Target, an addiction module toxin of the RelE/StbE family from Pseudomonadota: MELVWTPRARRAREEAIDYIAQDNPVAALGQLDEIERQTDMLIQHPEMGRPGRVEGTRELVISRTPFIVVYRLRPRARRIELIRFLHGAQQWPKT

Starting binder, a nanobody (VHH): QVQLQESGGGLVQPGGSLRLSCAASGTIANILAMGWYRQAPGKERELVASIFRGGATIYAESVEGRFTISRDNVKNTLYLQMNSLKPEDTAMYYCRDYNGFSWGQGTQVTVSS

Co-folded model of the target and the binder:
Amino acid sequence: MELVWTPRARRAREEAIDYIAQDNPVAALGQLDEIERQTDMLIQHPEMGRPGRVEGTRELVISRTPFIVVYRLRPRARRIELIRFLHGAQQWPKT
Amino acid sequence: QVQLQESGGGLVQPGGSLRLSCAASGTIANILAMGWYRQAPGKERELVASIFRGGATIYAESVEGRFTISRDNVKNTLYLQMNSLKPEDTAMYYCRDYNGFSWGQGTQVTVSS
């Protein structure tokens, strides 16, 4: 099972971490490490996230960070696709 | 995904210097953060230094004042200047890209008389 960050999700992660790093680079690095560690757990436990607010998605709350990763399973392709990276208070989808 | 290749390791006497290089297969200017890690036999891999694209740096306490991380966005290369080397700096040194969470294959540094 392969873990894949979509370009949109990767950019959102980068922007969020870049913002933190302006004032606290140690905290920014620590949150990057948590994001990697916890999203990697999906490889062995693809259903560990909760059912997502959008049908066909799941949501992984990243412990010790304010972030949520929205993901979907692609079993035929043997992939887990990380499609959004959100701050926990962020509205998504915006309708 | 950016591929990473470390070089510049070797055998050096205590008190000596080495400069490690990590050549990237693509542009590093937009990479949020890069870093150097090391792993000695029987130990876990540990952070040595990181650098964010905005210039902020992080050093492990054990290397602060002796090691300097830098990057050259024209050459797409990350560097680690290691001065005043000690036997406890002996390890395999790995380059890391925090955008793709990828690692190089490592370069060995051995500090021994």
């Amino acid at each position: 099972m392969e873990l894949v960050w979509t370009p949109r999700a990767r950019r959102a992660r980068e922007e969020a971490i870049d913002y933190i790093a302006q004032d606290n680079p140690v905290a920014a690095l620590g949150q990057l490490d948590e994001i990697e560690r916890q999203t990697d757990m999906l490889i062995q436990h693809p259903e560990m996230g909760r059912p997502g607010r959008v049908e066909g998605t799941r949501e992984l709350v990243i412990s010790r960070t304010p972030f949520i990763v929205v993901y979907r399973l692609r079993p035929r392709a043997r992939r887990i696709e990380l499609i959004r990276f959100l701050h926990g208070a962020q509205q998504w989808p915006k309708t | 995904q950016v591929q990473l290749q470390e070089s510049g390791g070797g055998l050096v006497q205590p008190g000596g210097s080495l400069r490690l290089s990590c050549a990237a297969s693509g542009t590093i200017a937009n990479i949020l953060a890069m870093g150097w890690y090391r792993q000695a036999p029987g130990k876990e891999r540990e952070l040595v230094a990181s650098i964010f694209r905005g210039g902020a740096t992080i050093y492990a306490e054990s290397v602060e004042g002796r090691f300097t991380i830098s990057r050259d966005n024209v050459k797409n290369t990350l560097y680690l200047q290691m001065n005043s080397l000690k036997p406890e700096d002996t390890a395999m040194y790995y380059c890391r890209d925090y955008n793709g969470f990828s690692w190089g294959q490592g370069t060995q540094v051995t500090v021994s008389s």

The site is mostly helical. It combines a nonpolar patch (target I17, A21, P25, V26, A28, L29 and L32) with charged residues (target R10, R13, E14, D18, D33 and E36) and W5 from a strand. Numbering runs sequentially along each chain and follows no antibody scheme. All structures and binding effects here are computed predictions, not measurements. Each design mutates the binder and is compared with the running best, initially the starting sequence.

The first design is F52→H + G100→D. In CDR2, F52 lies against target A21, P25, A28 and L29, while G100 in CDR3 only grazes target R10 and R13. Computed binding goes down. H52 hydrogen-bonds to target D18 but keeps only A21 of the old contacts, and D100 stays peripheral. Binder L32 also loses target D18, and binder I58 loses target P25. A polar ring probably covers this patch poorly, though the two mutations are not separated here.

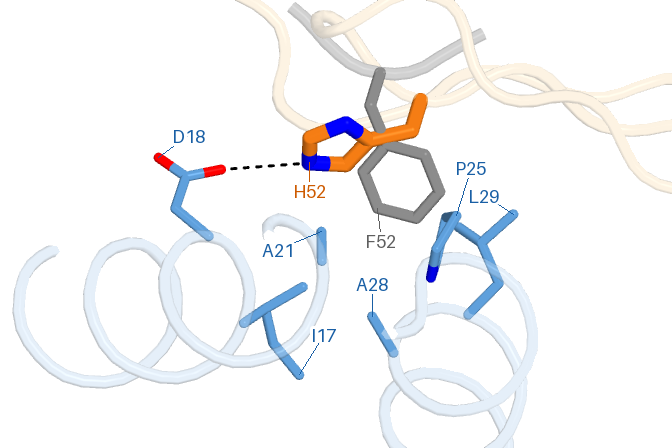
F52→H with target I17, D18, A21, P25, A28 and L29; in the close-ups the old side chain is gray, the new one orange and the target blue. Throughout, dashed lines are the polar contacts of just the one model drawn; some don't hold up in repeat predictions, and the text doesn't count them.

F52→Y adds a hydroxyl to the same ring over target A21, P25, A28 and L29. The mutation is predicted to be highly damaging. Y52 keeps all of these but A28, and binder L32 loses target D18. The hydroxyl may be hard to accommodate on so nonpolar a surface.

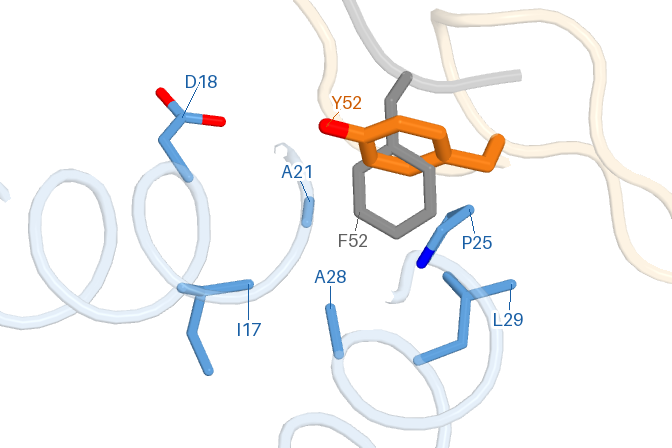
F52→Y beside target I17, D18, A21, P25, A28 and L29.

Further along CDR2, I58→D replaces a branched side chain that rests on target P25, V26 and L29. Computed binding drops sharply. The model cannot place the binder reliably, so there are no new contacts to read. Burying a carboxylate against three nonpolar residues is the likely cost.

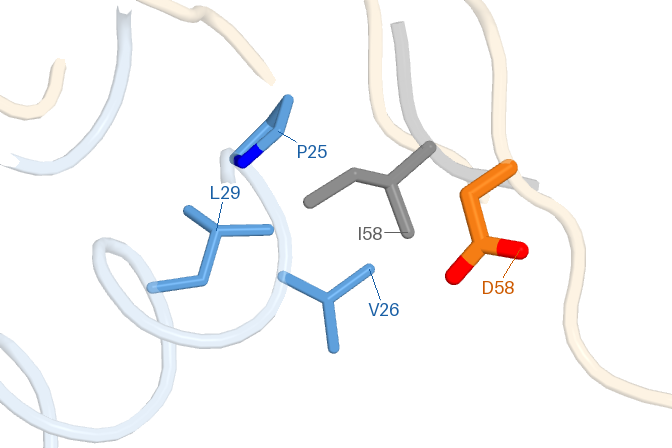
I58→D with target P25, V26 and L29.

I58→Y offers target P25, V26 and L29 a large aromatic in place of the isoleucine. This design is expected to be a much weaker binder. Y58 reaches only V26, and binder A56 comes away from target P25. The spot seems to need a compact shape as well as nonpolar character.

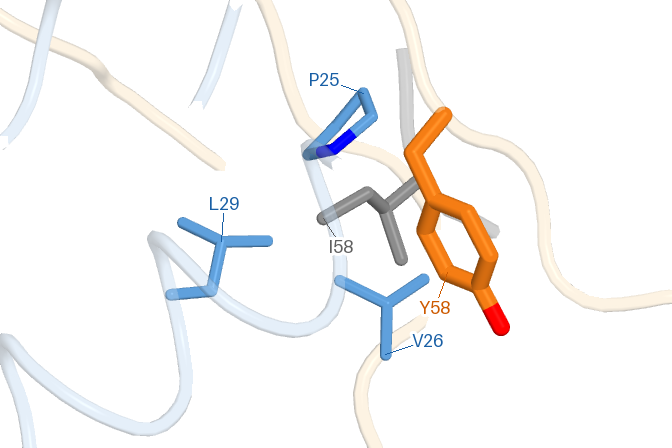
I58→Y against target P25, V26 and L29.

With F52→L, an aliphatic side chain takes over from the ring spanning target A21, P25, A28 and L29. The predicted loss of binding is large. L52 touches only P25. Binder F101 picks up target I35, but binder L32 loses target L32, A56 loses target P25, and N99 loses its hydrogen bond to target E14. Leucine is probably too small to fill the space, letting the wider interface shift.

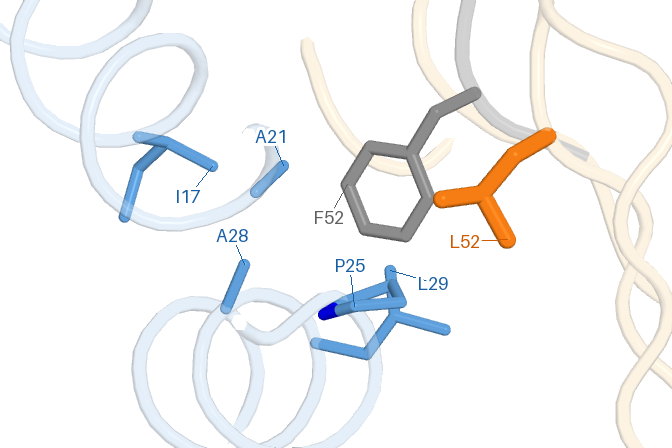
F52→L among target I17, A21, P25, A28 and L29.

S50→Y enlarges a CDR2 residue that just brushes target L29. Computed binding falls. Y50 does pack against L29, and binder Y98 gains a hydrogen bond to target D33, but binder F101 loses target L32. Extra bulk here may disturb packing that is worth more than the added contacts.

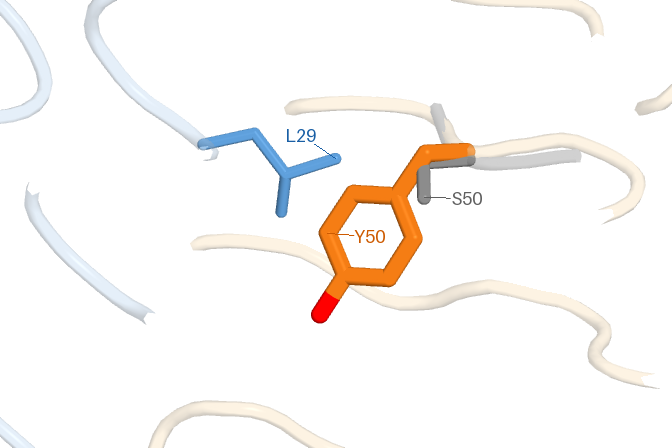
S50→Y next to target L29.

Next comes A29→S + F52→Y. A29 in CDR1 has no lasting contact with the target, whereas F52 covers target A21, P25, A28 and L29. The pair is predicted to be very damaging. S29 stays out of contact, while Y52 keeps all the packing and adds hydrogen bonds to the backbone of target P25 and L29. These contacts do not explain the loss, but tyrosine alone fared similarly, which points to position 52.

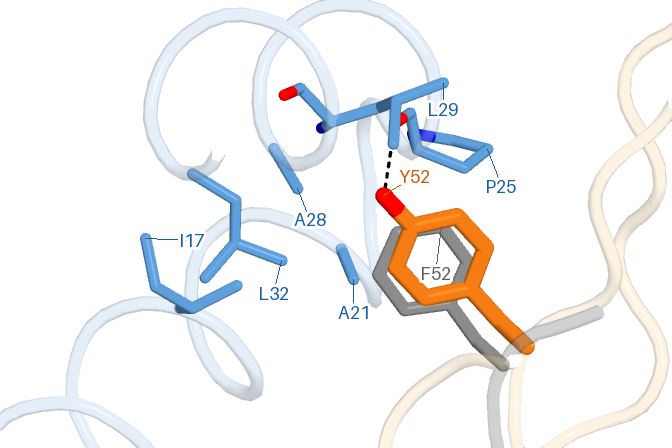
F52→Y with target I17, A21, P25, A28, L29 and L32.

F52→Y + G100→E changes both the ring on target A21, P25, A28 and L29 and the glycine at the edge of target R10 and R13. A weaker binder is expected. Y52 again keeps its packing and bonds to the same backbone groups, and E100 finds no steady partner. Those hydrogen bonds may not repay the cost of removing the hydroxyl from water.

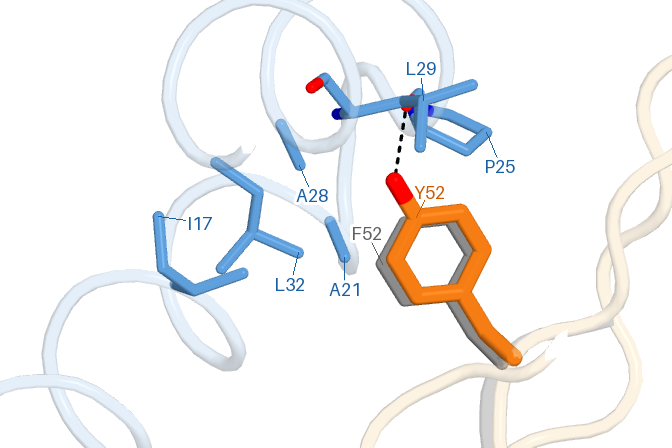
F52→Y surrounded by target I17, A21, P25, A28, L29 and L32.

G100→D alone alters the glycine that skims target R10 and R13. Computed binding goes up, and this design becomes the running best. D100 only grazes R10 and forms no salt bridge, so the contacts do not account for the gain. Its earlier pairing with F52→H now suggests that the histidine caused that loss.

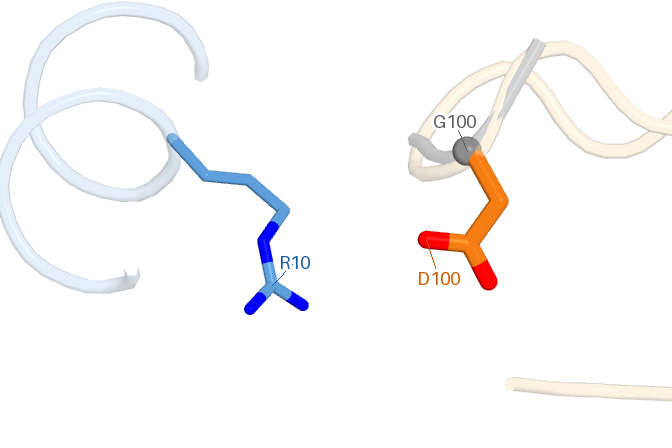
G100→D near target R10.

On this background comes S50→M + F101→V. S50 lightly touches target L29, and F101 in CDR3 packs against target R13, L32 and E36. The combination is predicted to be damaging. M50 settles on L29, but V101 keeps only E36, and binder L32 loses target D18. Crowding at 50 or lost coverage at 101 could each be responsible.

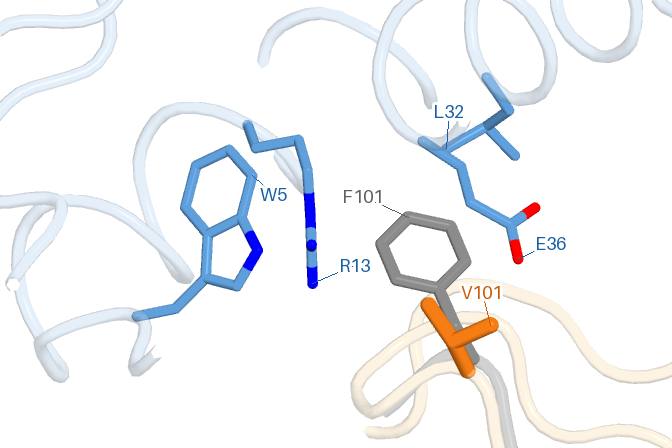
F101→V with target W5, R13, L32 and E36.

L32→F + R96→K involves two loops. Binder L32 in CDR1 contacts target E14, I17, D18 and L32, and R96 in CDR3 forms a salt bridge with target E36. The pair is predicted to be advantageous and joins D100 in the running best. F32 touches the same residues, and K96 keeps the salt bridge. A larger ring may fit more snugly, or lysine may suit the bridge better, but neither mutation can be credited alone.

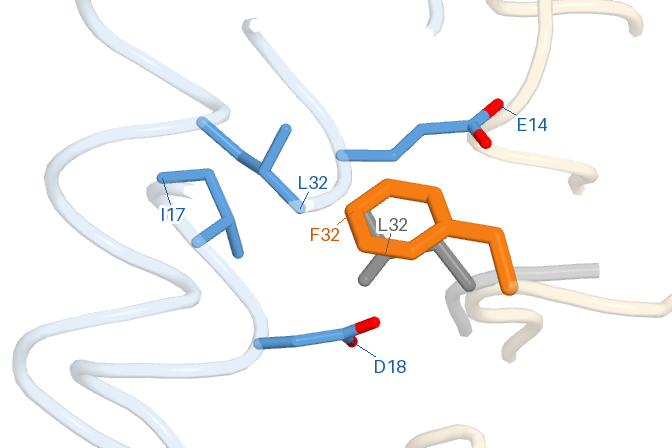
L32→F facing target E14, I17, D18 and L32.

Y98→F + D100→S removes a hydroxyl and a charge from CDR3. Y98 packs on target L29 and L32 and makes a backbone hydrogen bond to target R13, while D100 sits at the fringe of target R10 and R13. The mutations are predicted to be tolerated, with no gain, so the running best stands. F98 keeps the packing without the hydrogen bond, and S100 remains marginal. The ring at 98 appears to matter more than its hydroxyl.

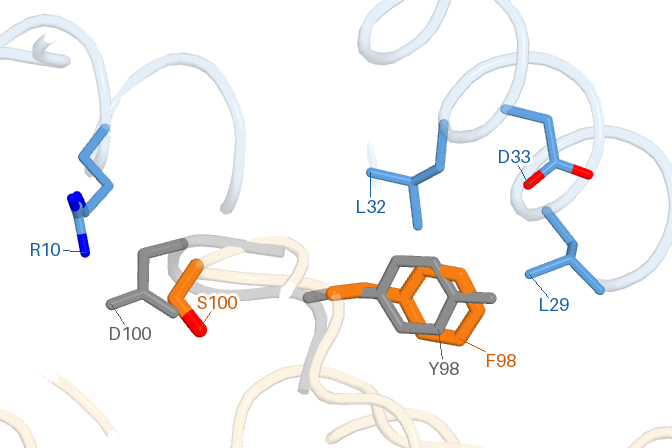
Y98→F + D100→S with target R10, L29, L32 and D33.

In Y98→F + F101→L, the original tyrosine rests on target L29 and L32 and bonds to target R13, and the original phenylalanine spans target W5, R13, L32 and E36. Computed binding goes down steeply. F98 preserves all the tyrosine's contacts, but L101 retains only E36. Since F98 was tolerated in the previous design, losing the ring at 101 is the likelier cause.

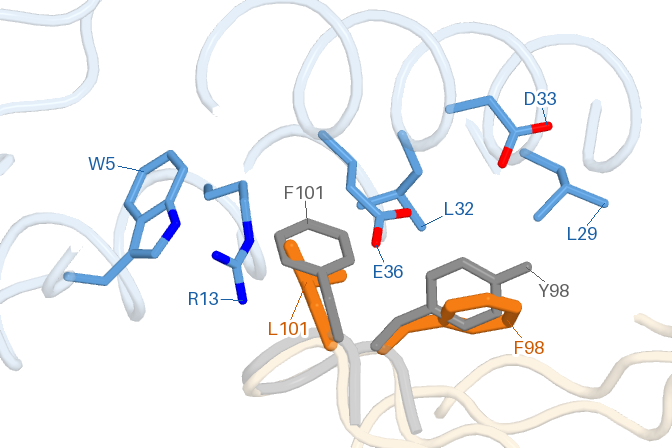
Y98→F + F101→L with target W5, R13, L29, L32, D33 and E36.

N99→H + F101→K replaces an asparagine that hydrogen-bonds to target R13 and E14, along with the ring on target W5, R13, L32 and E36. Computed binding is about level, and neither mutation is kept. H99 retains both bonds, adds a backbone bond to target R10, and packs on R10 and E14. K101 keeps only E36 but forms a salt bridge with target D40, while binder D100 forms one with R10. These new interactions plausibly offset the lost aromatic packing.

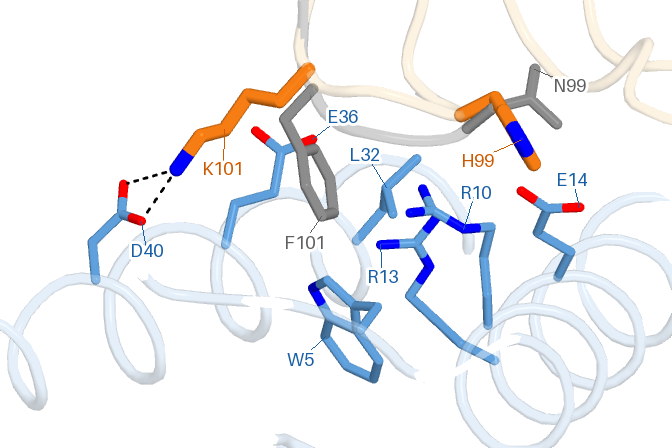
N99→H + F101→K with target W5, R10, R13, E14, L32, E36 and D40.

R53→K + F101→K alters the CDR2 arginine that forms a salt bridge with target D18 and, again, the ring on target W5, R13, L32 and E36. This is expected to be a weaker binder. K53 touches D18 without bridging it. The K101 and D100 salt bridges to target D40 and R10 recur, and binder N99 gains contacts with target R13 and E14. However, framework L47 loses target L29, and binder Y98 loses its bond to R13. The missing D18 bridge, the absence of H99, or both could explain the difference from the previous design.

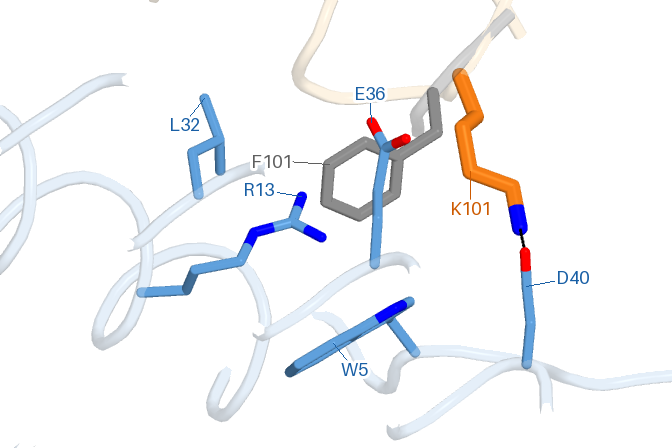
R53→K + F101→K, showing position 101 with target W5, R13, L32, E36 and D40.

F32→L + D100→W restores leucine where the ring meets target E14, I17, D18 and L32, and enlarges the residue bordering target R10 and R13. Predicted binding is essentially unchanged, so the running best stays. L32 of the binder keeps the same partners, and W100 packs on R10. Either both positions are permissive or the two effects cancel.

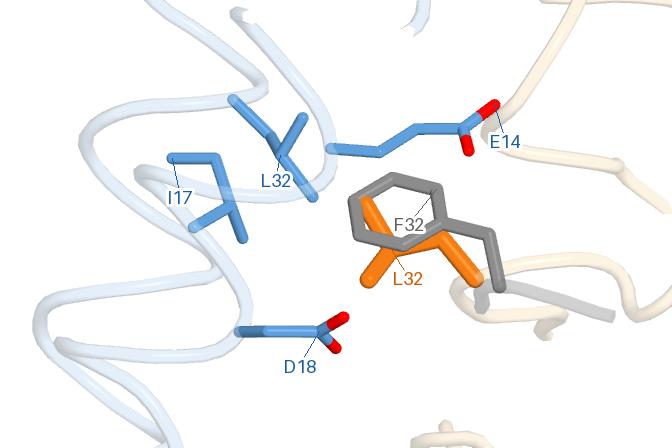
F32→L with target E14, I17, D18 and L32.

F32→L + D100→T again removes the ring from target E14, I17, D18 and L32, now with threonine replacing the aspartate near target R10 and R13. The pair is predicted to be neutral and is not carried forward. The leucine misses D18, and T100 makes no steady contact. Binder Y98 loses its bond to R13, while N99 gains one and packs on E14. Holding level without F32 or D100 hints that K96, present in both of these leucine designs, contributes.

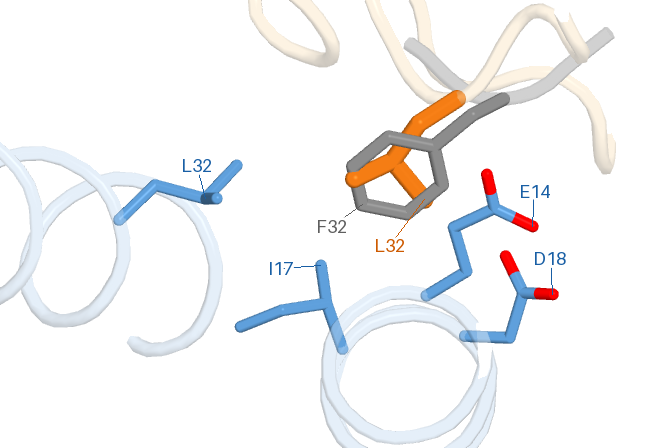
F32→L alongside target E14, I17, D18 and L32.

The overall best design carries L32→F + R96→K + G100→D. It has a confidently modelled interface and is expected to be a stronger binder than the start.

Final sequence: QVQLQESGGGLVQPGGSLRLSCAASGTIANIFAMGWYRQAPGKERELVASIFRGGATIYAESVEGRFTISRDNVKNTLYLQMNSLKPEDTAMYYCKDYNDFSWGQGTQVTVSS

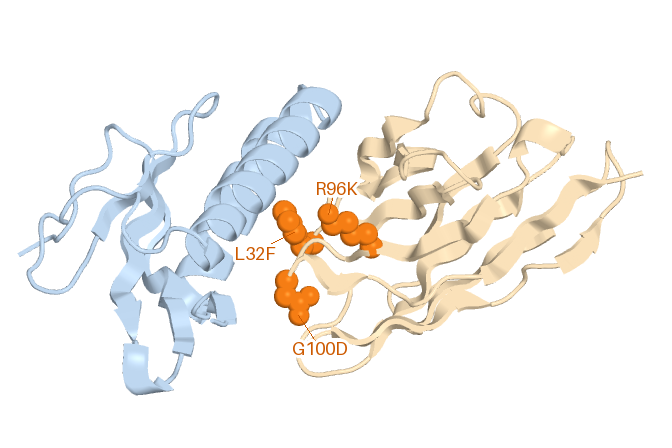
The final complex, with the target pale blue, the binder pale orange and the side chains that differ from the start as orange spheres.

For this target, the predictions favor close nonpolar packing flanked by salt bridges. Binder position 52 needs phenylalanine over target I17, A21, P25, A28 and L29, and position 58 suits isoleucine on target P25, V26 and L29, supported by binder L47 and A56. Position 32 takes phenylalanine or leucine against target I17 and L32, and position 98 takes tyrosine or phenylalanine on target L29 and L32. Phenylalanine is favored at 101, across target W5, R13, L32 and E36; lysine holds level there only alongside H99.

Around that core, the predictions favor arginine at 53 for target D18, a positive residue at 96 (lysine in the best design) for target E36, and a hydrogen-bonding residue at 99 for target E14. Aspartate helps at 100 relative to glycine, though that position accepts varied side chains. They argue against histidine, tyrosine or leucine at 52, aspartate or tyrosine at 58, bulk at 50, and probably valine or leucine at 101.